The target is a HAD-IA family hydrolase from Acidimicrobiia.

Target sequence: MNTTHILIDLDGTLSDSEPGITSCLRAALIDEGLPVPPPDVLRQVIGPPFELGLPLIGVPGDRLWAVIDHYRQRYERDGLYDTVAYDGVAEMLDRLAAAGFVLALATAKPEPTAVRVVEHLGFTDRFAALVGASFEPGRRTKGEVIAHALVRLGIEAGPHVVMVGDRSHDVEGARQHGIGTIGVLWGYGSEDELRAAGASVLATHPSDVGDLLTPAGAPTTGTT

Starting minibinder sequence: MDELKEFLREIFEFLYEEFKDKFKGKERPIDFFKSLKDEFENAVESGNFKYAITLIYYMYNLLV

Folding the sequences together gives this model.
């Protein structure tokens, strides 16, 4: 079996986090006296680090970290609980674990917050590692989070590792390590975004991830 | 050497110096920008020029 380890994003991949994220982001923009974009614009910043996304939707660079701090205060208090698993994700995780894959979370969300979200979703025991971002240097981007996940798992990058994610930063972060990405279409990124970033394998439903990684070789086919 | 690599580095260095000046004395912006610079250098060295240009675009948007 070529794949042994699967790195999985959180927001837009395991969980529909948009309500909690956009509510807290809207409130943070209001706190800073900044314009509040329409919901579809706010959705576009879910996934990448806010340092990269918020300027693109009109947050001035000199107001950026204040917006992030106001956002974090609200999100960590209660916004993180406004999150549900996508249909089929629990079954996907169970199927991948039963097939012998080692799973790790790799998210741009701050790690302590990501741990709480995964606990809220009931998925903690499905993962060998829960790796998120840090505001300390060296673990803020997806590429840096993936590097840290590999260290924590005690493995090298290689064809035995695959990333599962819904945004271009998942694809790009994985590519920095020579890791391929299964782009998922049920999250916040479009097919065009994922293909343009270099995801050549796409999943439209969580069950497709299992199908892609555990091809039908069931006993009913008689294969060995 | 690849003229495109050097051109992209010149643009990024210009923006990087502007960013450091704009956020002088502010640790969090500078620490984030160091990570972004590291990502940029990796992209250029590996020939991932689309991503290198994307990082320049992100840097520009932080300044305006």
């Amino acid at each position: 079996m070529n794949t042994t380890h699967i790195l999985i994003d959180l927001d837009g991949t395991l969980s529909d986090s948009e309500p909690g994220i956009t509510s807290c982001l809207r409130a943070a923009l209001i706190d800073e006296g900044l314009p509040v974009p329409p919901p579809d614009v706010l959705r576009q910043v879910i996934g990448p680090p806010f340092e990269l996304g918020l300027p693109l939707i009109g947050v001035p660079g000199d107001r950026l970290w204040a917006v992030i701090d106001h956002y974090r205060q609200r999100y960590e208090r209660d916004g993180l609980y406004d999150t549900v698993a996508y249909d089929g994700v629990a079954e996907m995780l169970d199927r991948l674990a039963a097939a012998g894959f080692v799973l790790a979370l790799a998210t741009a969300k701050p790690e302590p917050t990501a741990v709480r979200v995964v606990e809220h979703l009931g998925f903690t025991d499905r993962f060998a590692a829960l790796v998120g971002a840090s505001f300390e240097p060296g673990r803020r981007t997806k590429g840096e989070v993936i590097a840290h996940a590999l260290v924590r798992l005690g493995i090298e990058a290689g064809p035995h590792v695959v990333m599962v994610g819904d945004r271009s930063h998942d694809v790009e972060g994985a590519r920095q390590h020579g890791i391929g990405t299964i782009g998922v279409l049920w999250g916040y990124g479009s097919e065009d975004e994922l293909r343009a970033a270099g995801a050549s394998v796409l999943a439209t439903h969580p069950s497709d991830v299992g199908d892609l990684l555990t091809p039908a070789g069931a006993p009913t086919t008689g294969t060995t | 050497m690849d003229e495109l690599k050097e051109f992209l580095r010149e643009i990024f260095e210009f923006l990087y110096e502007e960013f450091k000046d704009k956020f002088k004395g502010k640790e969090r912006p500078i620490d984030f920008f160091k990570s972004l610079k590291d990502e940029f250098e990796n992209a250029v060295e590996s020939g991932n020029f689309k991503y290198a240009i994307t990082l320049i675009y992100y840097m520009y948007n932080l300044l305006v």

All structures and effects on binding described here were computed, not measured.

## Trial 1: L62I

The substitution L62I, in the binder's third helix, was expected to enhance affinity over the starting design. Leucine had rested against target P55, and isoleucine kept that contact while also reaching target L64. The two side chains are the same size, but isoleucine branches closer to the backbone, a shape that may suit this nonpolar patch better. Elsewhere, binder S35 gained a hydrogen bond to the backbone of target G138. This variant became the current lead.

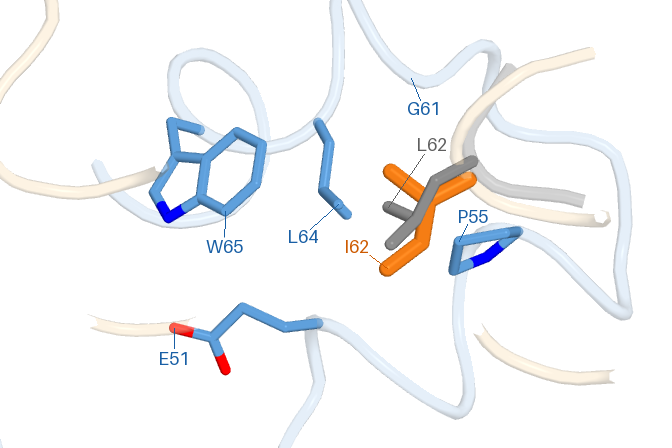
Binder L62I, with the old side chain in gray, the new one in orange, and target E51, P55, G61, L64 and W65 in blue. Here and below, any dashes link polar atoms that lie close in one sampled model; the description keeps to bonds found in a majority of the models.

## Trial 2: F32I and E39R

Together, F32I and E39R in the second helix gave a far poorer predicted binder, and neither was kept. Binder F32 had lain against target P49, E51, L52 and R140, while binder E39 hydrogen-bonded to target T141 and Q176. The variant could not be placed reliably on the target, so its contacts are unknown. Losing the broad aromatic ring, reversing the charge, or both could have been responsible.

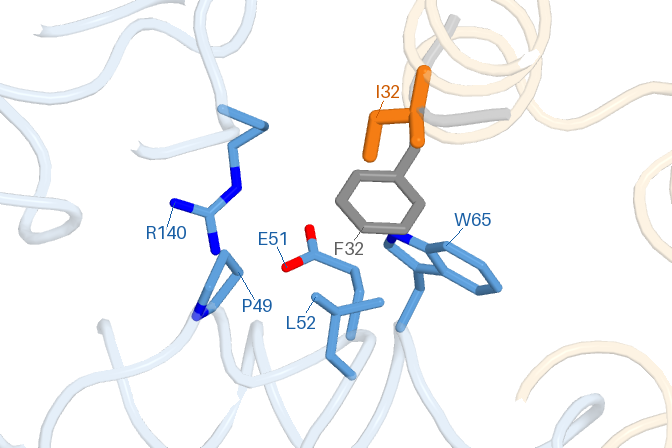
Binder F32I laid onto the earlier design's pose, with target P49, E51, L52, W65 and R140.

## Trial 3: Y51H

Y51H, in the third helix, left predicted binding about the same. Histidine touched target E172 as tyrosine had, suggesting that a smaller polar ring could do a similar job, although binder E39 lost its hydrogen bond and packing with target T141. The current lead retained tyrosine.

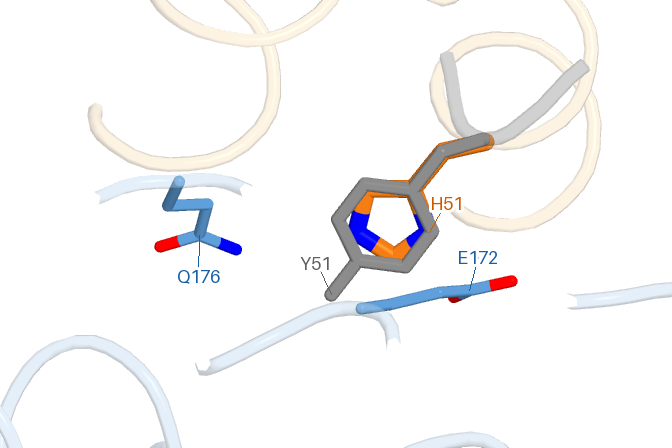
Binder Y51H beside target E172 and Q176.

## Trial 4: F19L and N42F

Pairing F19L in the first helix with N42F in the second was expected to help. Binder F19 had touched target W65, whereas leucine made no lasting contact. Position 42 went the other way: asparagine had no steady partner, but phenylalanine settled against target Q176.

Binder F33 now met target W65, binder D31 regained a contact with target P137, and binder S35 lost its bond to the target G138 backbone. Added surface at position 42 or repacking around target W65 might explain the gain, but neither substitution was tried alone. Both joined L62I in the current lead.

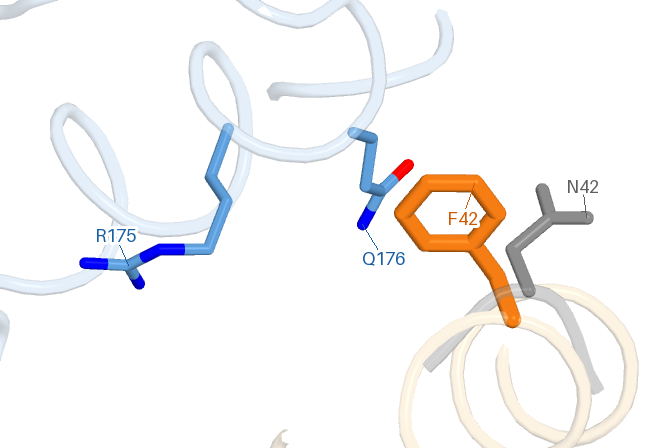
Binder N42F beside target R175 and Q176.

## Trial 5: N61Y

N61Y, near the end of the third helix, was expected to reduce affinity and was not adopted. Asparagine had contacted target L56, and tyrosine reached both L56 and P55. These contacts do not explain the decline, a reminder that touching more of the target need not improve a design.

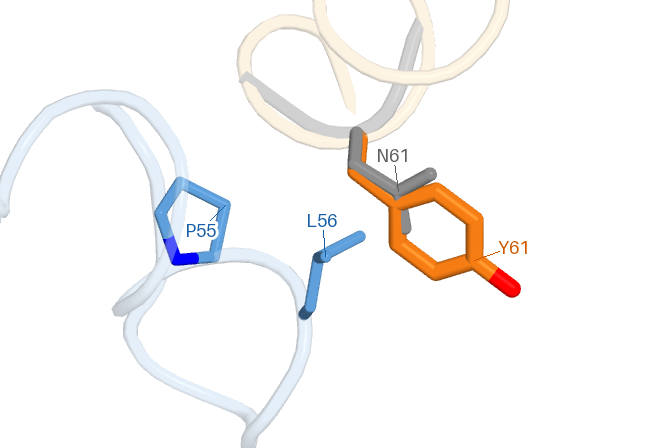
Binder N61Y with target P55 and L56.

## Trial 6: S35Y and Y58F

The combination of S35Y and Y58F was expected to hurt badly. In the current lead, S35 on the second helix hydrogen-bonded to target E144, and Y58 on the third lay against target L52 and L56. No dependable pose emerged for the variant, which was dropped. A bulky tyrosine may not fit where serine made its short polar link, or the hydroxyl of binder Y58 may matter; this trial could not separate the two.

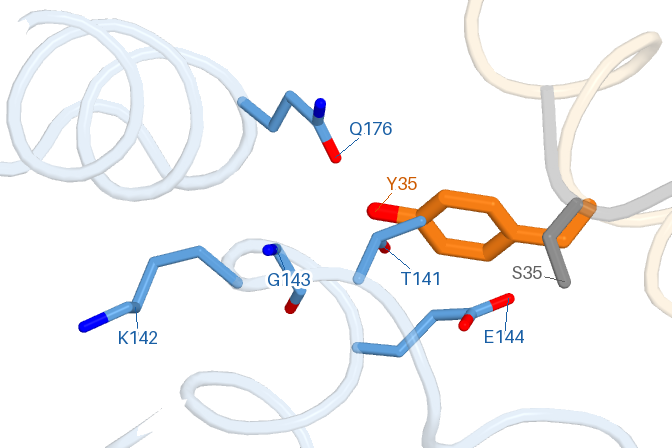
Binder S35Y laid onto the earlier design's pose, near target T141, K142, G143, E144 and Q176.

## Trial 7: Y58E

With Y58E alone, the design was a much poorer predicted binder, so tyrosine stayed. Its ring had covered target L52 and L56, whereas the glutamate variant's placement was uncertain. A charged carboxylate is costly to remove from water, and leucines offer it no polar partner in return, which plausibly accounts for the loss.

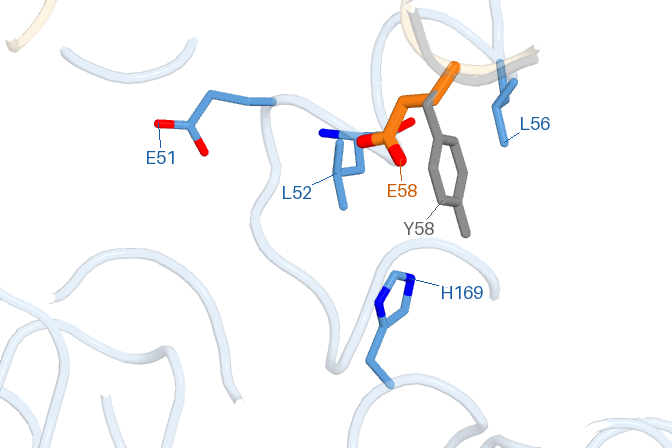
Binder Y58E laid onto the earlier design's pose, with target E51, L52, L56 and H169.

## Trial 8: F23M and N48R

F23M and N48R together were expected to reduce affinity sharply and were discarded. Binder F23, in the first helix, had leaned on target G61 and W65, while binder N48, in a loop, hydrogen-bonded to target E172. The new complex was too uncertain to read contacts from. Methionine lacks a flat ring, and arginine, though opposite in charge to glutamate, may be too long to stand in for asparagine. Either could have done the damage.

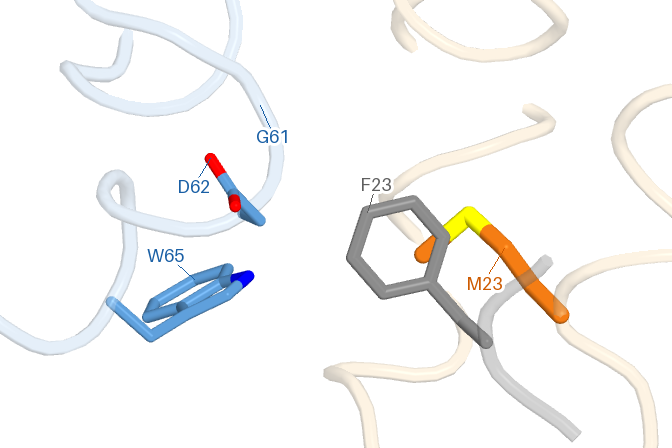
Binder F23M with target G61, D62 and W65.

## Trial 9: M1S

M1S made essentially no difference to predicted affinity. Neither methionine nor serine at the binder's amino terminus held a steady contact with the target, consistent with a position outside the interface. The current lead was unchanged.

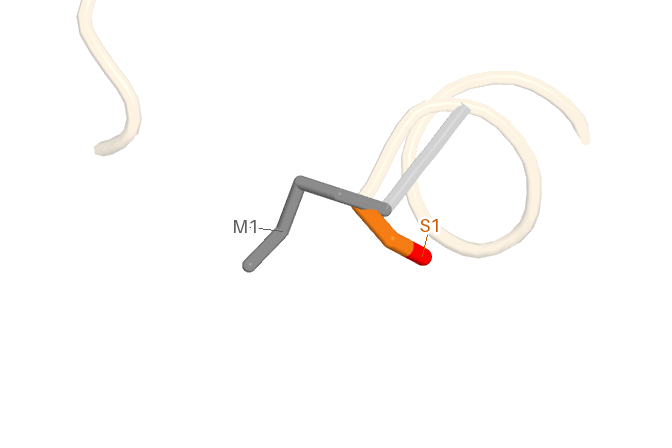
Binder M1S, with no target residue close enough to be drawn.

## Trial 10: L36F

L36F, in the second helix, produced a poorer predicted binder and was set aside. Leucine had touched target L52; phenylalanine kept that contact and extended to target T141. The larger ring may have crowded a polar residue that also served binder E39, though the contacts alone do not establish a cause.

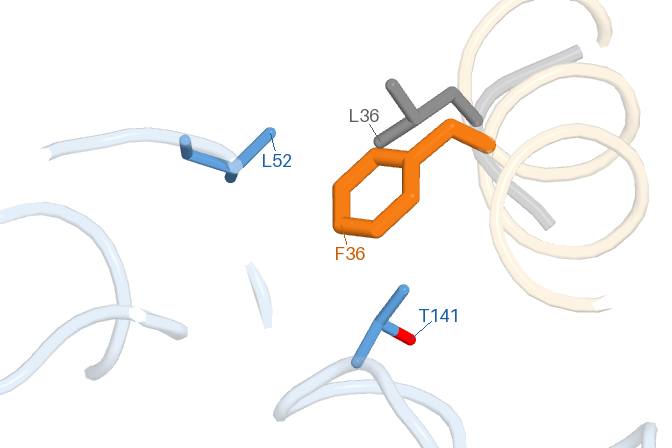
Binder L36F with target L52 and T141.

## Trial 11: E39D and Y58L

Introducing E39D with Y58L was expected to hurt greatly, and the current lead stood. Aspartate, one carbon shorter than glutamate, kept the hydrogen bond to target T141 but lost contact with Q176 and sat close to the like-charged target E144. Leucine at binder position 58 still met target L52 and L56, though with a smaller, nonaromatic surface. A disturbed polar network and thinner packing were both plausible causes.

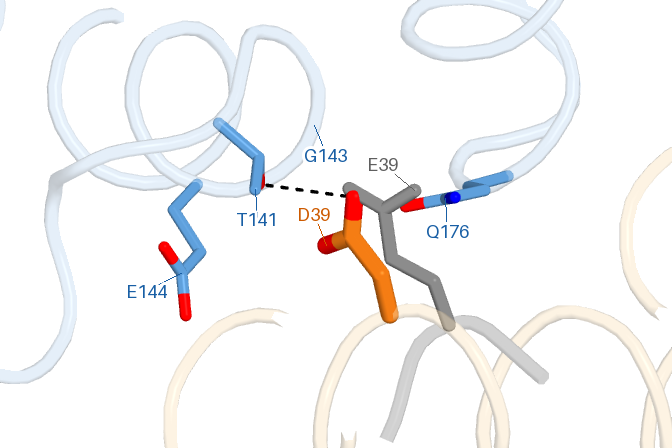
Binder E39D among target T141, G143, E144 and Q176.

## Trial 12: F32M

The single substitution F32M was expected to reduce affinity severely. In the current lead, F32 nestled among target P49, E51, L52, W65 and R140. Methionine retained only the contact with E51, and the binder shifted on the target. Hydrophobic character alone was apparently not enough, and the site seems to need the breadth and rigidity of the ring. Phenylalanine was kept.

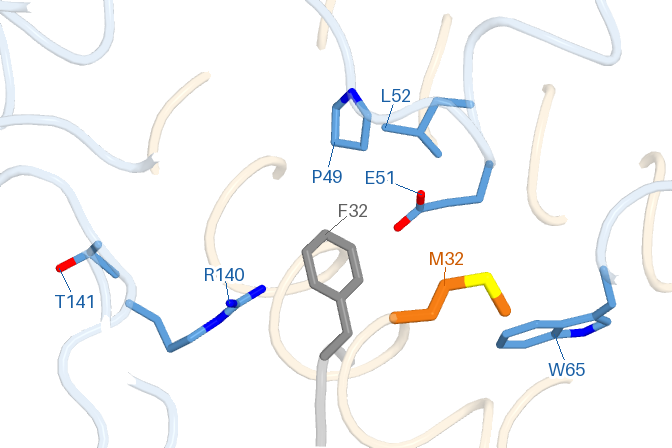
Binder F32M with target P49, E51, L52, W65, R140 and T141.

## Trial 13: K34D and Y51F

The variant carrying K34D and Y51F was a far poorer predicted binder and went no further. Binder position 34, in the second helix, had no steady target contact before or after, and F51 still touched target E172. However, the pose moved and binder E39 lost its hydrogen bond to target T141. Removing the tyrosine hydroxyl could have mattered, as could an indirect effect of the charge reversal on binding to an acidic surface.

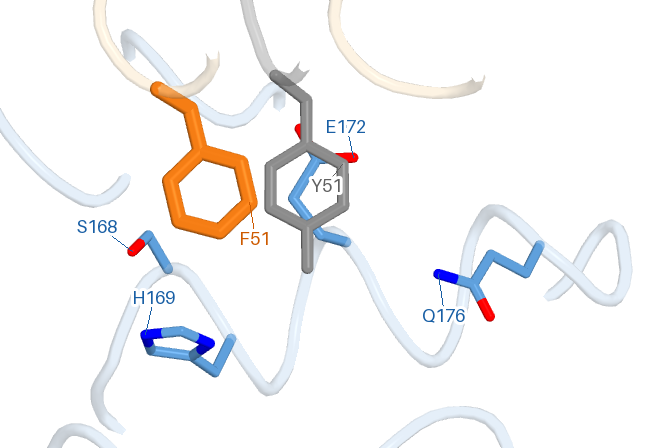
Binder Y51F near target S168, H169, E172 and Q176.

## Trial 14: F33H

F33H, in the second helix, was expected to hurt substantially and was rejected. Binder F33 had been in contact with target W65 since trial 4, and the histidine variant yielded no trustworthy pose. A smaller, more polar ring may be a poor partner for the tryptophan, or may unsettle the packing of the binder's own helices.

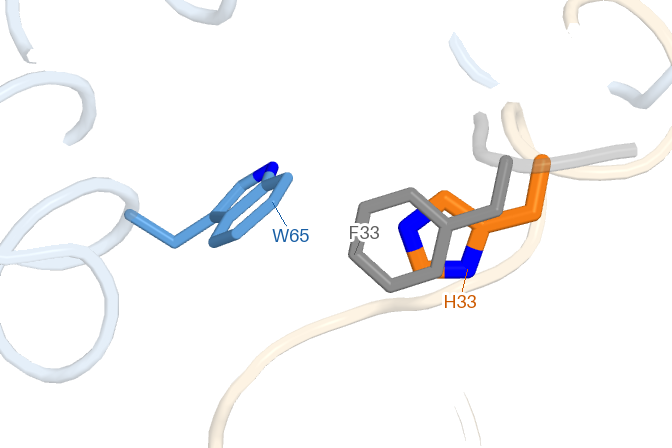
Binder F33H laid onto the earlier design's pose, beside target W65.

## Trial 15: E39H

E39H made the design a much poorer predicted binder. Glutamate had both packed against and hydrogen-bonded to target T141 and Q176; with histidine, the binding arrangement was unresolved. A rigid, mostly neutral ring probably could not reproduce the way a carboxylate accepts hydrogen bonds from these neighbours. The current lead kept E39.

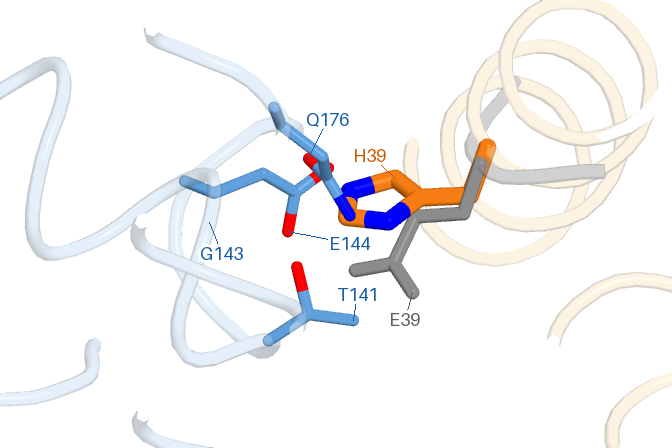
Binder E39H laid onto the earlier design's pose, with target T141, G143, E144 and Q176.

## Trial 16: F32D and Y58G

Combining F32D with Y58G was expected to reduce affinity by a wide margin, and neither was carried forward. Both binder rings had touched target L52, with F32 also spanning the surface around target W65 and Y58 reaching target L56. The variant had no reliable placement. Aspartate brings charge to a packing site near target E51, while glycine removes a side chain and tends to loosen helices, so both may have contributed.

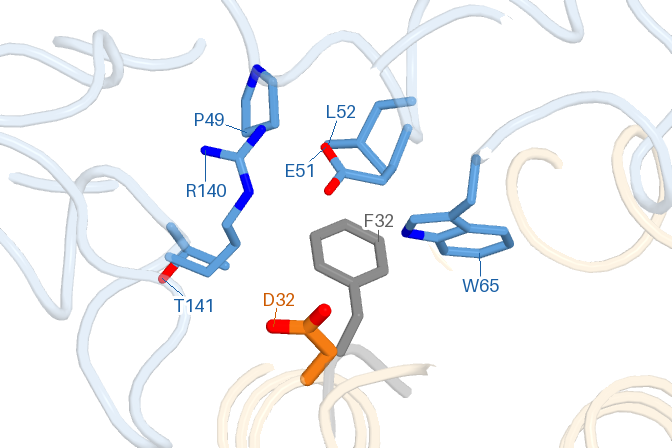
Binder F32D laid onto the earlier design's pose, among target P49, E51, L52, W65, R140 and T141.

## Trial 17: Y51K

Y51K was expected to hurt severely and was not retained. Lysine contacted target E172 just as tyrosine had, but no salt bridge appeared despite their opposite charges. The contacts leave the loss unexplained. Since histidine was tolerated here, one possibility is that the position prefers a flat polar ring to a flexible charged chain.

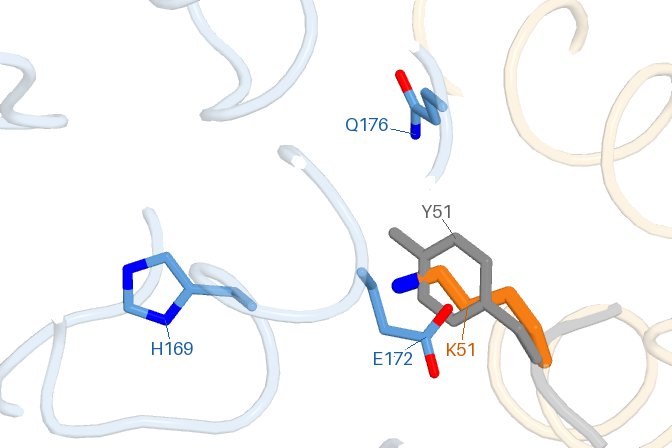
Binder Y51K near target H169, E172 and Q176.

## Trial 18: L36V and E39D

With L36V and E39D, predicted affinity was roughly unchanged, and the current lead remained in place. Valine only grazed target L52, where leucine had packed. Aspartate preserved the hydrogen bonds to target T141 and Q176, though it no longer packed against Q176, and binder D38 came near the like-charged target E144.

Aspartate could therefore serve at position 39, at least alongside V36. This points toward Y58L as a source of the loss in trial 11, without proving it, because D39 made different contacts in the two variants.

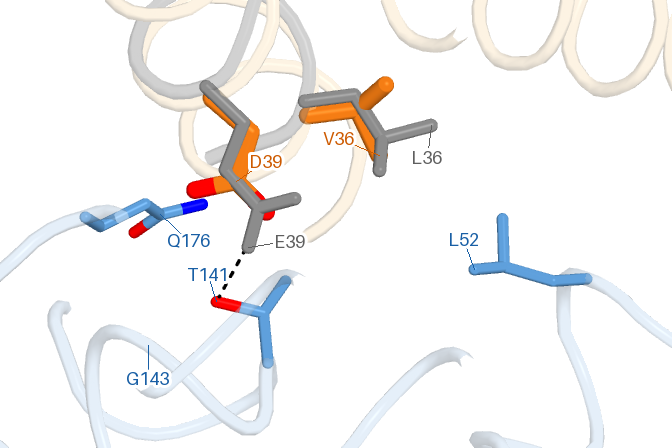
Binder E39D and L36V with target L52, T141, G143 and Q176.

## The final design

The best design overall came from trial 4 and carried F19L, N42F and L62I. It was a far better predicted binder than the starting design, and its interface was modelled with confidence.

Final sequence: MDELKEFLREIFEFLYEELKDKFKGKERPIDFFKSLKDEFEFAVESGNFKYAITLIYYMYNILV

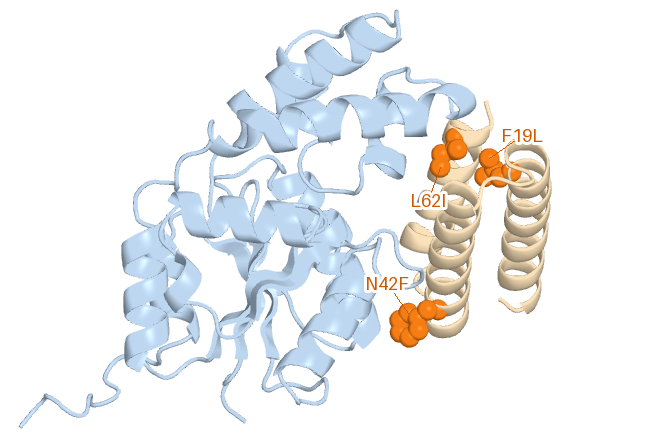
The whole final complex, with the target in pale blue, the binder in pale orange, and the side chains that differ from the start as orange spheres.

## What this target wants from a binder

The predictions favor aromatic and aliphatic packing across target L52, P55, L56, L64 and W65. Phenylalanine was preferred at binder positions 32 and 33, and tyrosine at 58, each supported by a single substitution that was expected to hurt greatly. Isoleucine suited position 62 better than leucine. Binder F23, R28, P29 and Y57 completed this patch, with R28 also forming a salt bridge to target D69, though none was tested alone.

On the polar side, the predictions favor a carboxylate at binder position 39 that reaches both target T141 and Q176, and a polar ring, tyrosine or histidine, at 51 against target E172. The small polar binder residues S35 and N48 supplied hydrogen bonds to target E144 and E172, respectively, but were changed only in pairs with other positions. Likewise, phenylalanine at 42, against target Q176, was favored only as tested, together with leucine at 19.

The predictions argue against a flexible replacement for binder F32, histidine at 33 or 39, an acid at 58, lysine at 51, and bulky rings at 36 or 61. They favor preserving the fit of the existing rings and hydrogen bonds over simply adding bulk or an opposite charge.